# A helical minibinder against a Paenibacillus HEPN domain protein

The target was a RiboL-PSP-HEPN domain-containing protein from Paenibacillus. Its binding site comprised two helical stretches and the loop between them.

Target sequence: MLTKDDFKKIKKEAKLEIAALEQEYHHMGQELDSPQWDQRKHRRYASLVIECCSILEHMLKQLYQSIYQKKFNSTELMKTPAYRARSNMEIIQAELNKQQIALKPGKENMEHALSQVFQARNKLIHENFSFDSIVKEGMRAEETFEAMLDTIQKYRKHLKYLRPE

The binder was a 63-residue miniprotein with two helices.

Starting sequence: LDQFDIEEIELEKELNRQVKEWEEKGGKDEEELFKIYMMYLFESHRIRKRRREWERRHGRRRR

A model of the two together, with the target as the first chain:
Amino acid sequence: MLTKDDFKKIKKEAKLEIAALEQEYHHMGQELDSPQWDQRKHRRYASLVIECCSILEHMLKQLYQSIYQKKFNSTELMKTPAYRARSNMEIIQAELNKQQIALKPGKENMEHALSQVFQARNKLIHENFSFDSIVKEGMRAEETFEAMLDTIQKYRKHLKYLRPE
Amino acid sequence: LDQFDIEEIELEKELNRQVKEWEEKGGKDEEELFKIYMMYLFESHRIRKRRREWERRHGRRRR
Repeated sequence: MLTKDDFKKIKKEAKLEIAALEQEYHHMGQELDSPQWDQRKHRRYASLVIECCSILEHMLKQLYQSIYQKKFNSTELMKTPAYRARSNMEIIQAELNKQQIALKPGKENMEHALSQVFQARNKLIHENFSFDSIVKEGMRAEETFEAMLDTIQKYRKHLKYLRPE
Repeated sequence: LDQFDIEEIELEKELNRQVKEWEEKGGKDEEELFKIYMMYLFESHRIRKRRREWERRHGRRRR
């Protein structure tokens, strides 16, 4: 059963992971402040976005494990036809929704936004880490990472709100 | 509600309008939907960033 203490532990671990990633981002910005590194800058920031998505996936897997009392196993779940073309995040979100684990009422846009964060990771991987695949022209890689990190933080904050039912 | 809360509410209204428009077009262009939500995430981040800067300048204590 998922308790308030379970939420607190999951949120605390995610908070520490996000803080470490934020420190890496800051440190990287100081190192990449050279003209000869501009062409490789977006690959480094793309890696940070992928790490954001890993933190999100880890939170979702911990929620899954707390509810079902077993580790998430995508191979087993993909035996369900509806899940075969789905990412791990999509599968976990679908399973959590069956258990009425969601953001508080009126936050459906956040769930859709989280799915798009995970799609951003997939686009980066398939597009040779090009930020053009996930942002419109003129957006900076730094701001894109910061926006993704803020989104993960917002999700972490709202984990304590279960859907009423 | 402070000024930044109002901005978040208006941003949510705009997102809902854009998603509804996307649905009325058939709800098939997944690339357009992705761009709609990416802009929403970006603007939401900018609002929160401005709130943090405003609070820092005005010395507002956290409780």

All structures and binding outcomes described here were estimated by computation, and none was measured. Each variant was compared with the parent sequence, meaning the best design up to that point. The starting design could not be placed on the target with confidence.

## Binder position 45 and the target's acidic patch

The first variant, E12D+H45Y, was predicted to improve binding greatly. The binder now took up a defined position, with D12 on helix 1 hydrogen-bonded to target N109. On helix 2, Y45 lay against target E146, A147 and D150 and formed a hydrogen bond to E146. Tyrosine suits such a patch, since its ring can cover a small alanine while its hydroxyl donates to a carboxylate. The contributions of the two mutations could not be separated, and both entered the parent sequence.

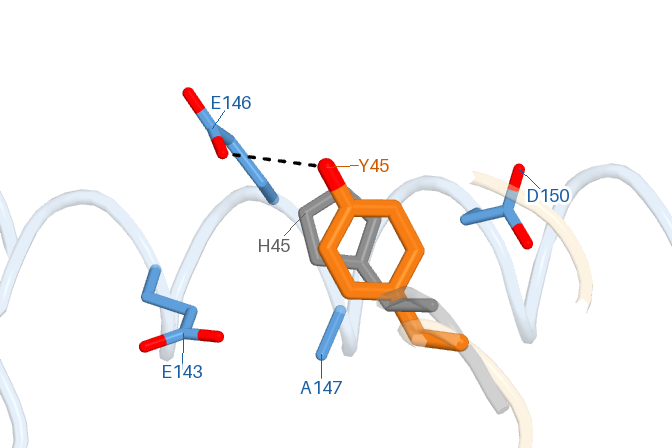
H45Y beside target E143, E146, A147 and D150, with the old side chain in gray, the new one in orange and target residues in blue. Each close-up shows one of several predicted models, with close polar atoms joined by dashes; only those that persist from model to model count as bonds in the text.

Y45I ranked far worse. The tyrosine had touched target E146, A147 and D150, whereas the isoleucine variant had no reliable placement. Isoleucine is hydrophobic but shorter, branched and unable to make a side-chain hydrogen bond, so nonpolar character alone was apparently insufficient here.

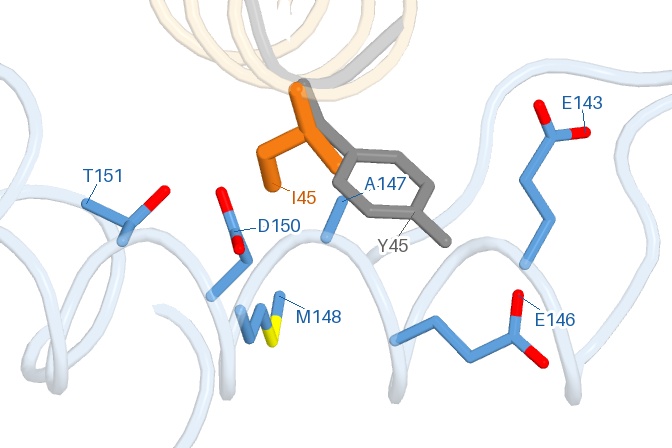
Y45I laid onto the parent's pose, near target E146, A147 and D150.

Y37H+Y45N was much less likely to bind, by the model. In the parent, binder Y37 rested on target H112 and Q116 while Y45 covered the acidic patch. With smaller polar residues at both positions, no dependable complex emerged. Losing tyrosine surface against both target helices was a plausible cause, although either mutation might have been enough.

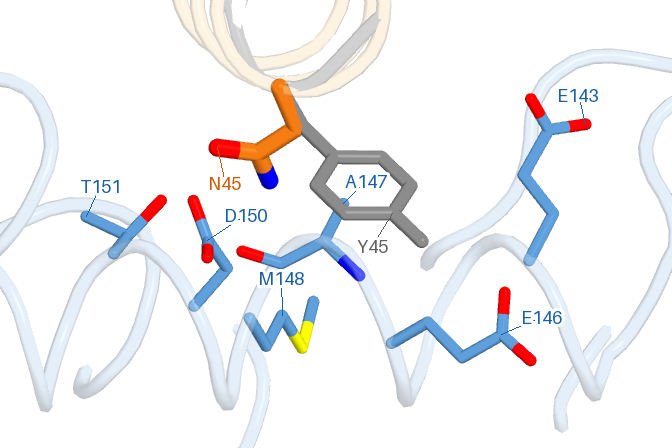
Y45N superimposed on the parent's pose, with target E146, A147 and D150.

## Binder positions 12, 42 and 46 and their neighbors

D12Y+R46S was predicted to diminish binding sharply. Binder D12 had formed a hydrogen bond to target N109, and binder R46 a salt bridge to target E143. The variant could not be positioned with any certainty. Serine lacks arginine's charge and reach, and tyrosine is much bulkier than aspartate, so either change could have disturbed the interface.

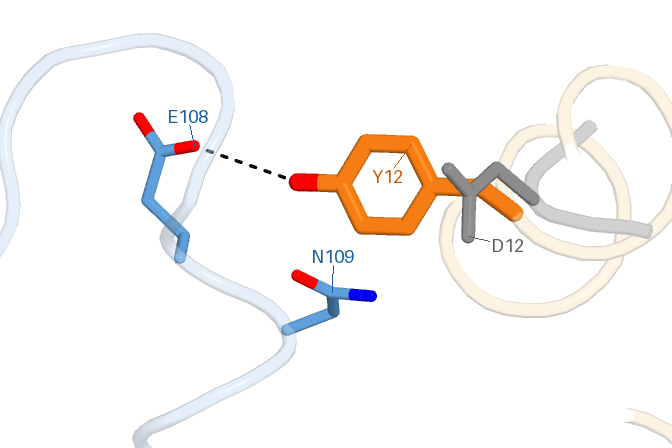
D12Y next to target E108 and N109.

N16M+F42N ranked about level with the parent sequence and was not kept. Binder residue 16 only grazed target N109 as either asparagine or methionine. Binder F42 had contacted target M139, T144 and A147; N42 lost A147 but kept the others and hydrogen-bonded to T144. Meanwhile, binder Y45 and R46 gained packing against target E143. The large ring at position 42 therefore seemed dispensable.

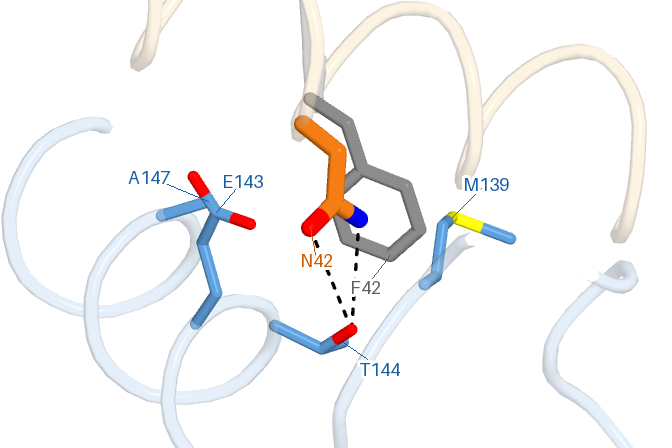
F42N among target M139, E143, T144 and A147.

F42V was superior by the score. Valine preserved the contacts with target M139 and A147 and touched E143 in place of T144. Binder Y45 and R46 again settled against target E143, although binder M39 lost contact with target K136. A smaller side chain probably let its neighbors approach the target, and valine may have matched the methionine and alanine better than polar asparagine did. V42 was carried forward.

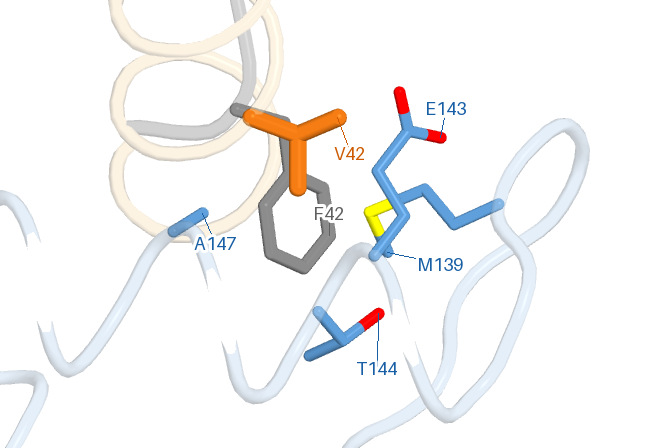
F42V with target M139, E143, T144 and A147.

E31M+V42K was predicted to impair binding severely. The parent had a salt bridge from binder E31 to target K123, and its V42 sat against target M139, E143 and A147. The variant yielded no trustworthy arrangement. Methionine cannot form that salt bridge, and lysine brought a long, charged chain to a partly nonpolar spot. Either cost could have dominated.

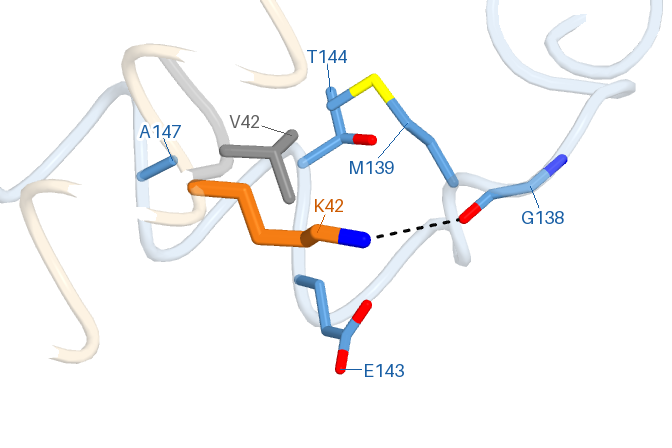
V42K near target M139, E143 and A147.

## Along helix 2, from position 34 to position 48

Y45H, a return to the starting residue, ranked worse. Histidine retained the hydrogen bond to target E146 and the packing against E146 and A147, but lacked tyrosine's contacts with target E143 and D150. This single mutation isolated a benefit of tyrosine and suggested that its greater reach across the patch mattered even when the hydrogen bond survived.

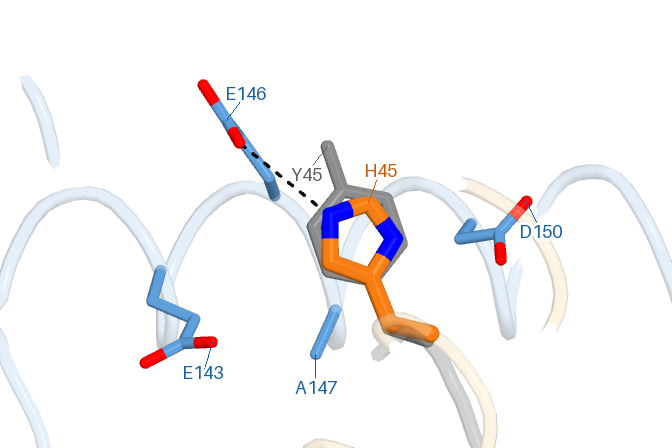
Y45H against target E143, E146, A147 and D150.

L1M+R48S left predicted binding essentially unchanged, and the parent sequence stood. Binder residue 1 had no persistent target contact in either form. Binder R48 had made a salt bridge to target D150 and leaned on target K154; in the variant, binder S48 and S44 both hydrogen-bonded to K154. Binder E31 also gained a salt bridge to target K136, while binder R46 lost its hydrogen bond to the backbone of target G138. These gains and losses may have roughly cancelled.

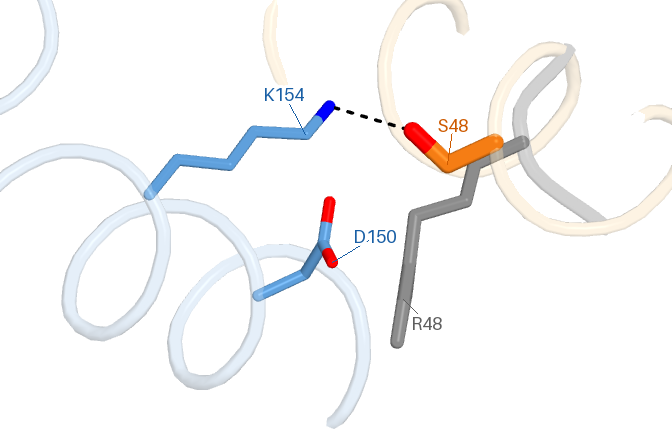
R48S beside target D150 and K154.

F34Y+Y45K was far inferior by the score. Binder F34 had nestled among target Q116, Q119, A120, K123 and I134, and binder Y45 had spanned the acidic patch. No convincing pose remained. Lysine might seem a natural partner for acidic residues, but it offers no flat ring. Given the other replacements of Y45, it was the likelier cause, although the added hydroxyl at position 34 was never tested alone.

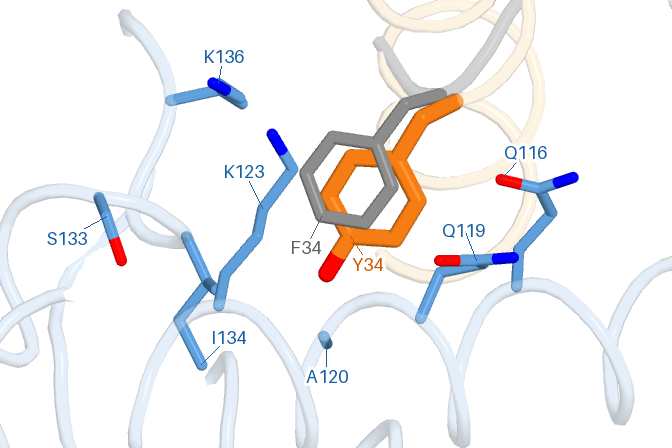
F34Y overlaid on the parent's pose, among target Q116, Q119, A120, K123 and I134.

With Y45N+R46Q, the design ranked far worse. Binder N45 still touched target A147 and D150 but lost E143 and E146, including the hydrogen bond. Binder Q46 merely brushed target E143, giving up arginine's salt bridge to it and the bond to the target G138 backbone. Binder Y40 also parted from target A113. A new salt bridge from binder K49 to target E146 apparently could not make up for these losses.

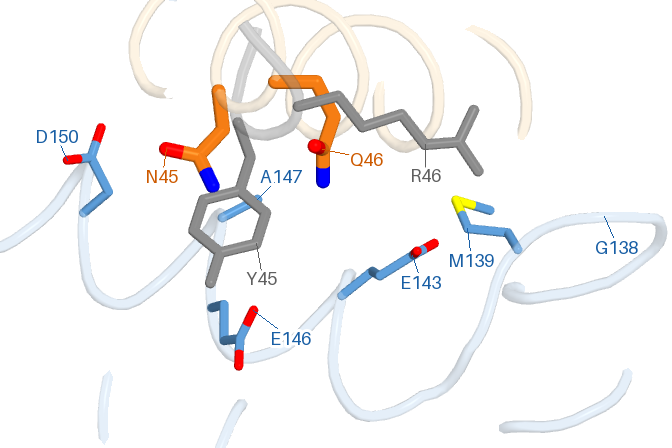
Y45N+R46Q with target G138, E143, E146, A147 and D150.

F34L was about as likely to bind as the parent, by the model, and was not adopted. Leucine kept the contacts with target Q116, A120, K123 and I134, missing only Q119. Elsewhere, binder K35 gained contact with target V135, and binder R46 lost its bond to the target G138 backbone. A sizeable aliphatic side chain thus appeared able to do most of the ring's work.

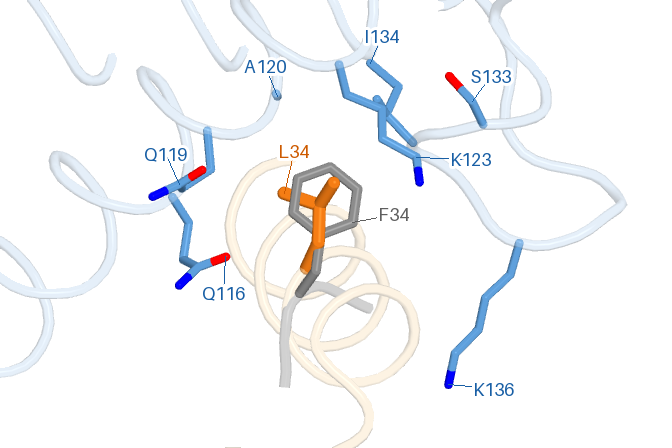
F34L surrounded by target Q116, Q119, A120, K123 and I134.

V42K+R48Y was predicted to diminish binding greatly. Binder V42 had fitted against target M139, E143 and A147, and binder R48 had paired with target D150, but the variant found no well-defined position. Serine had already shown that the arginine could be spared, and both variants containing K42 fared badly. That cast suspicion on the lysine without clearing the bulky tyrosine at position 48.

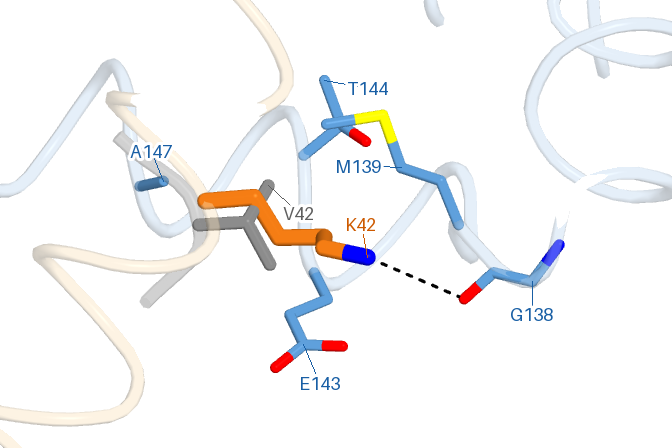
V42K facing target G138, M139, E143, T144 and A147.

## Binder positions 37 and 41 across the target helices

D12N+L41Y ranked about the same as the parent sequence, which was retained. Binder D12 only skimmed target N109 in this parent, and N12 made no lasting contact. Binder L41 had touched target A113 and T151. Y41 reached target A113, Q116, A147 and M148, with hydrogen bonds to T151 and to the backbone of A147 and M148. Binder E32 and K35 also gained contacts with the target loop.

However, binder L15 lost target N109, and binder Y37 lost target A113 and Q116. The large ring may have shifted the binder, trading some interactions for others. A residue with richer contacts did not necessarily make a better interface.

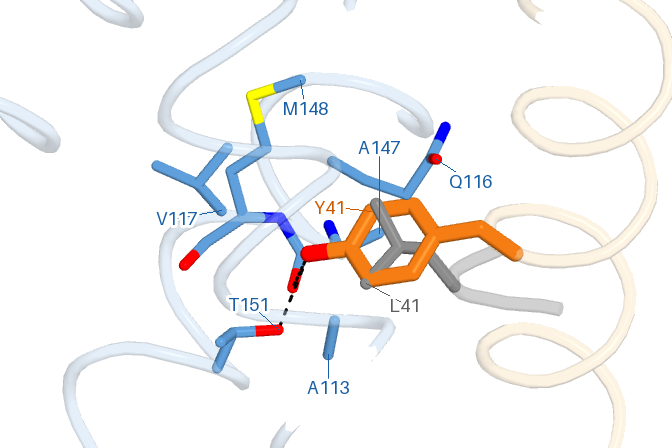
L41Y among target A113, Q116, A147, M148 and T151.

L41I+R48S was predicted to boost binding. Isoleucine kept the contact with target A113 and exchanged T151 for A147, placing a branched hydrophobic group between alanines on the two target helices. The salt bridge from binder R48 to target D150 again gave way to hydrogen bonds from binder S48 and S44 to target K154. R48S had been neutral alongside L1M, which hinted that I41 or the combination mattered, but L41I was not tested alone. Both mutations joined the parent sequence.

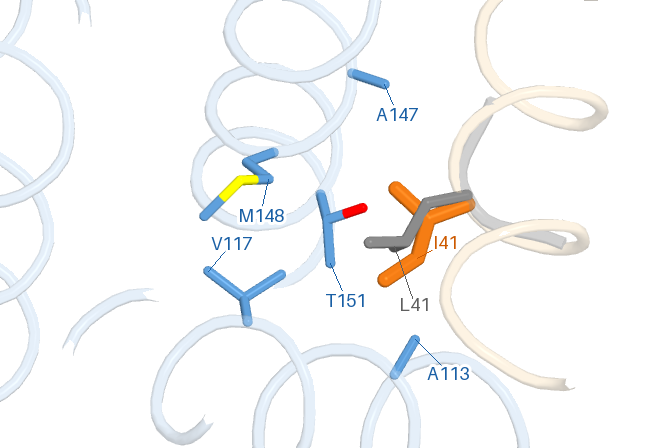
L41I with target A113, V117, A147, M148 and T151.

N16Q+Y37H was much inferior by the score. Binder N16 had only a glancing contact with target N109, and Q16 had no stable one. Binder H37 kept tyrosine's contacts with target H112 and Q116 and added a hydrogen bond to H112, but lost A113. Binder Y40 also lost target A113, and binder L15 lost target N109. New hydrogen bonds from the binder F34 backbone to target Q116 and from binder K35 to the target V135 backbone apparently did not offset the lost packing. Y37H was the more plausible cause, though it was never isolated.

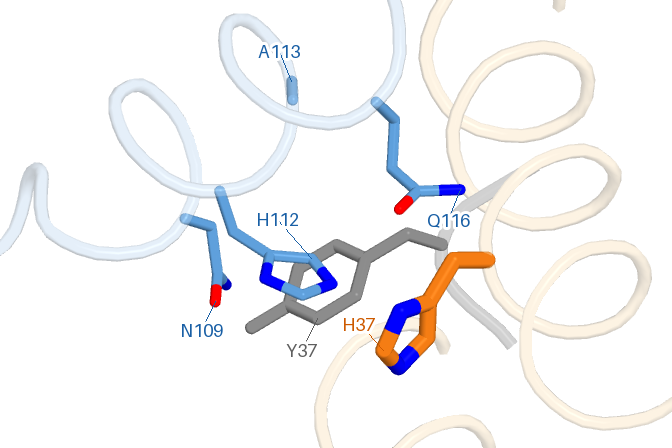
Y37H near target N109, H112, A113 and Q116.

## The interface as a whole

The best design carried E12D+L41I+F42V+H45Y+R48S. It ranked far better than the start, and its interface was predicted with confidence.

Final sequence: LDQFDIEEIELDKELNRQVKEWEEKGGKDEEELFKIYMMYIVESYRISKRRREWERRHGRRRR

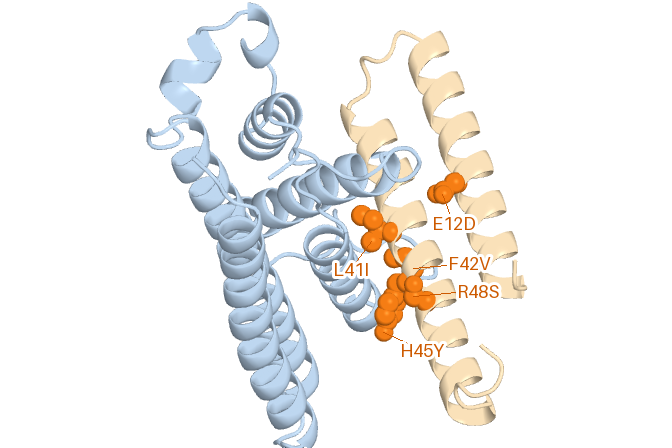
The final complex, with the target in pale blue, the binder in pale orange and side chains that differ from the start as orange spheres.

The predictions favored an interface carried by binder helix 2, with D12 and L15 of helix 1 meeting target N109 at the edge. The clearest preference was for tyrosine at binder position 45, spanning target E143, E146, A147 and D150. Beside it, compact hydrophobic residues were favored: valine at 42 and, with less direct evidence, isoleucine at 41. Position 34 accepted phenylalanine or leucine, while binder Y37, M38, M39 and Y40 extended the packed surface.

Around this core, the best design paired binder E31 with target K123 and binder R46 with target E143. Binder position 48 accommodated either arginine facing target D150 or serine bonding to target K154.

The predictions argued most directly against replacing Y45. On the weaker evidence of paired mutations, they also discouraged lysine at 42, histidine at 37 and removal of the salt bridges at 31 and 46. Overall, they favored close packing across both target helices over extra polar contacts gained at its expense.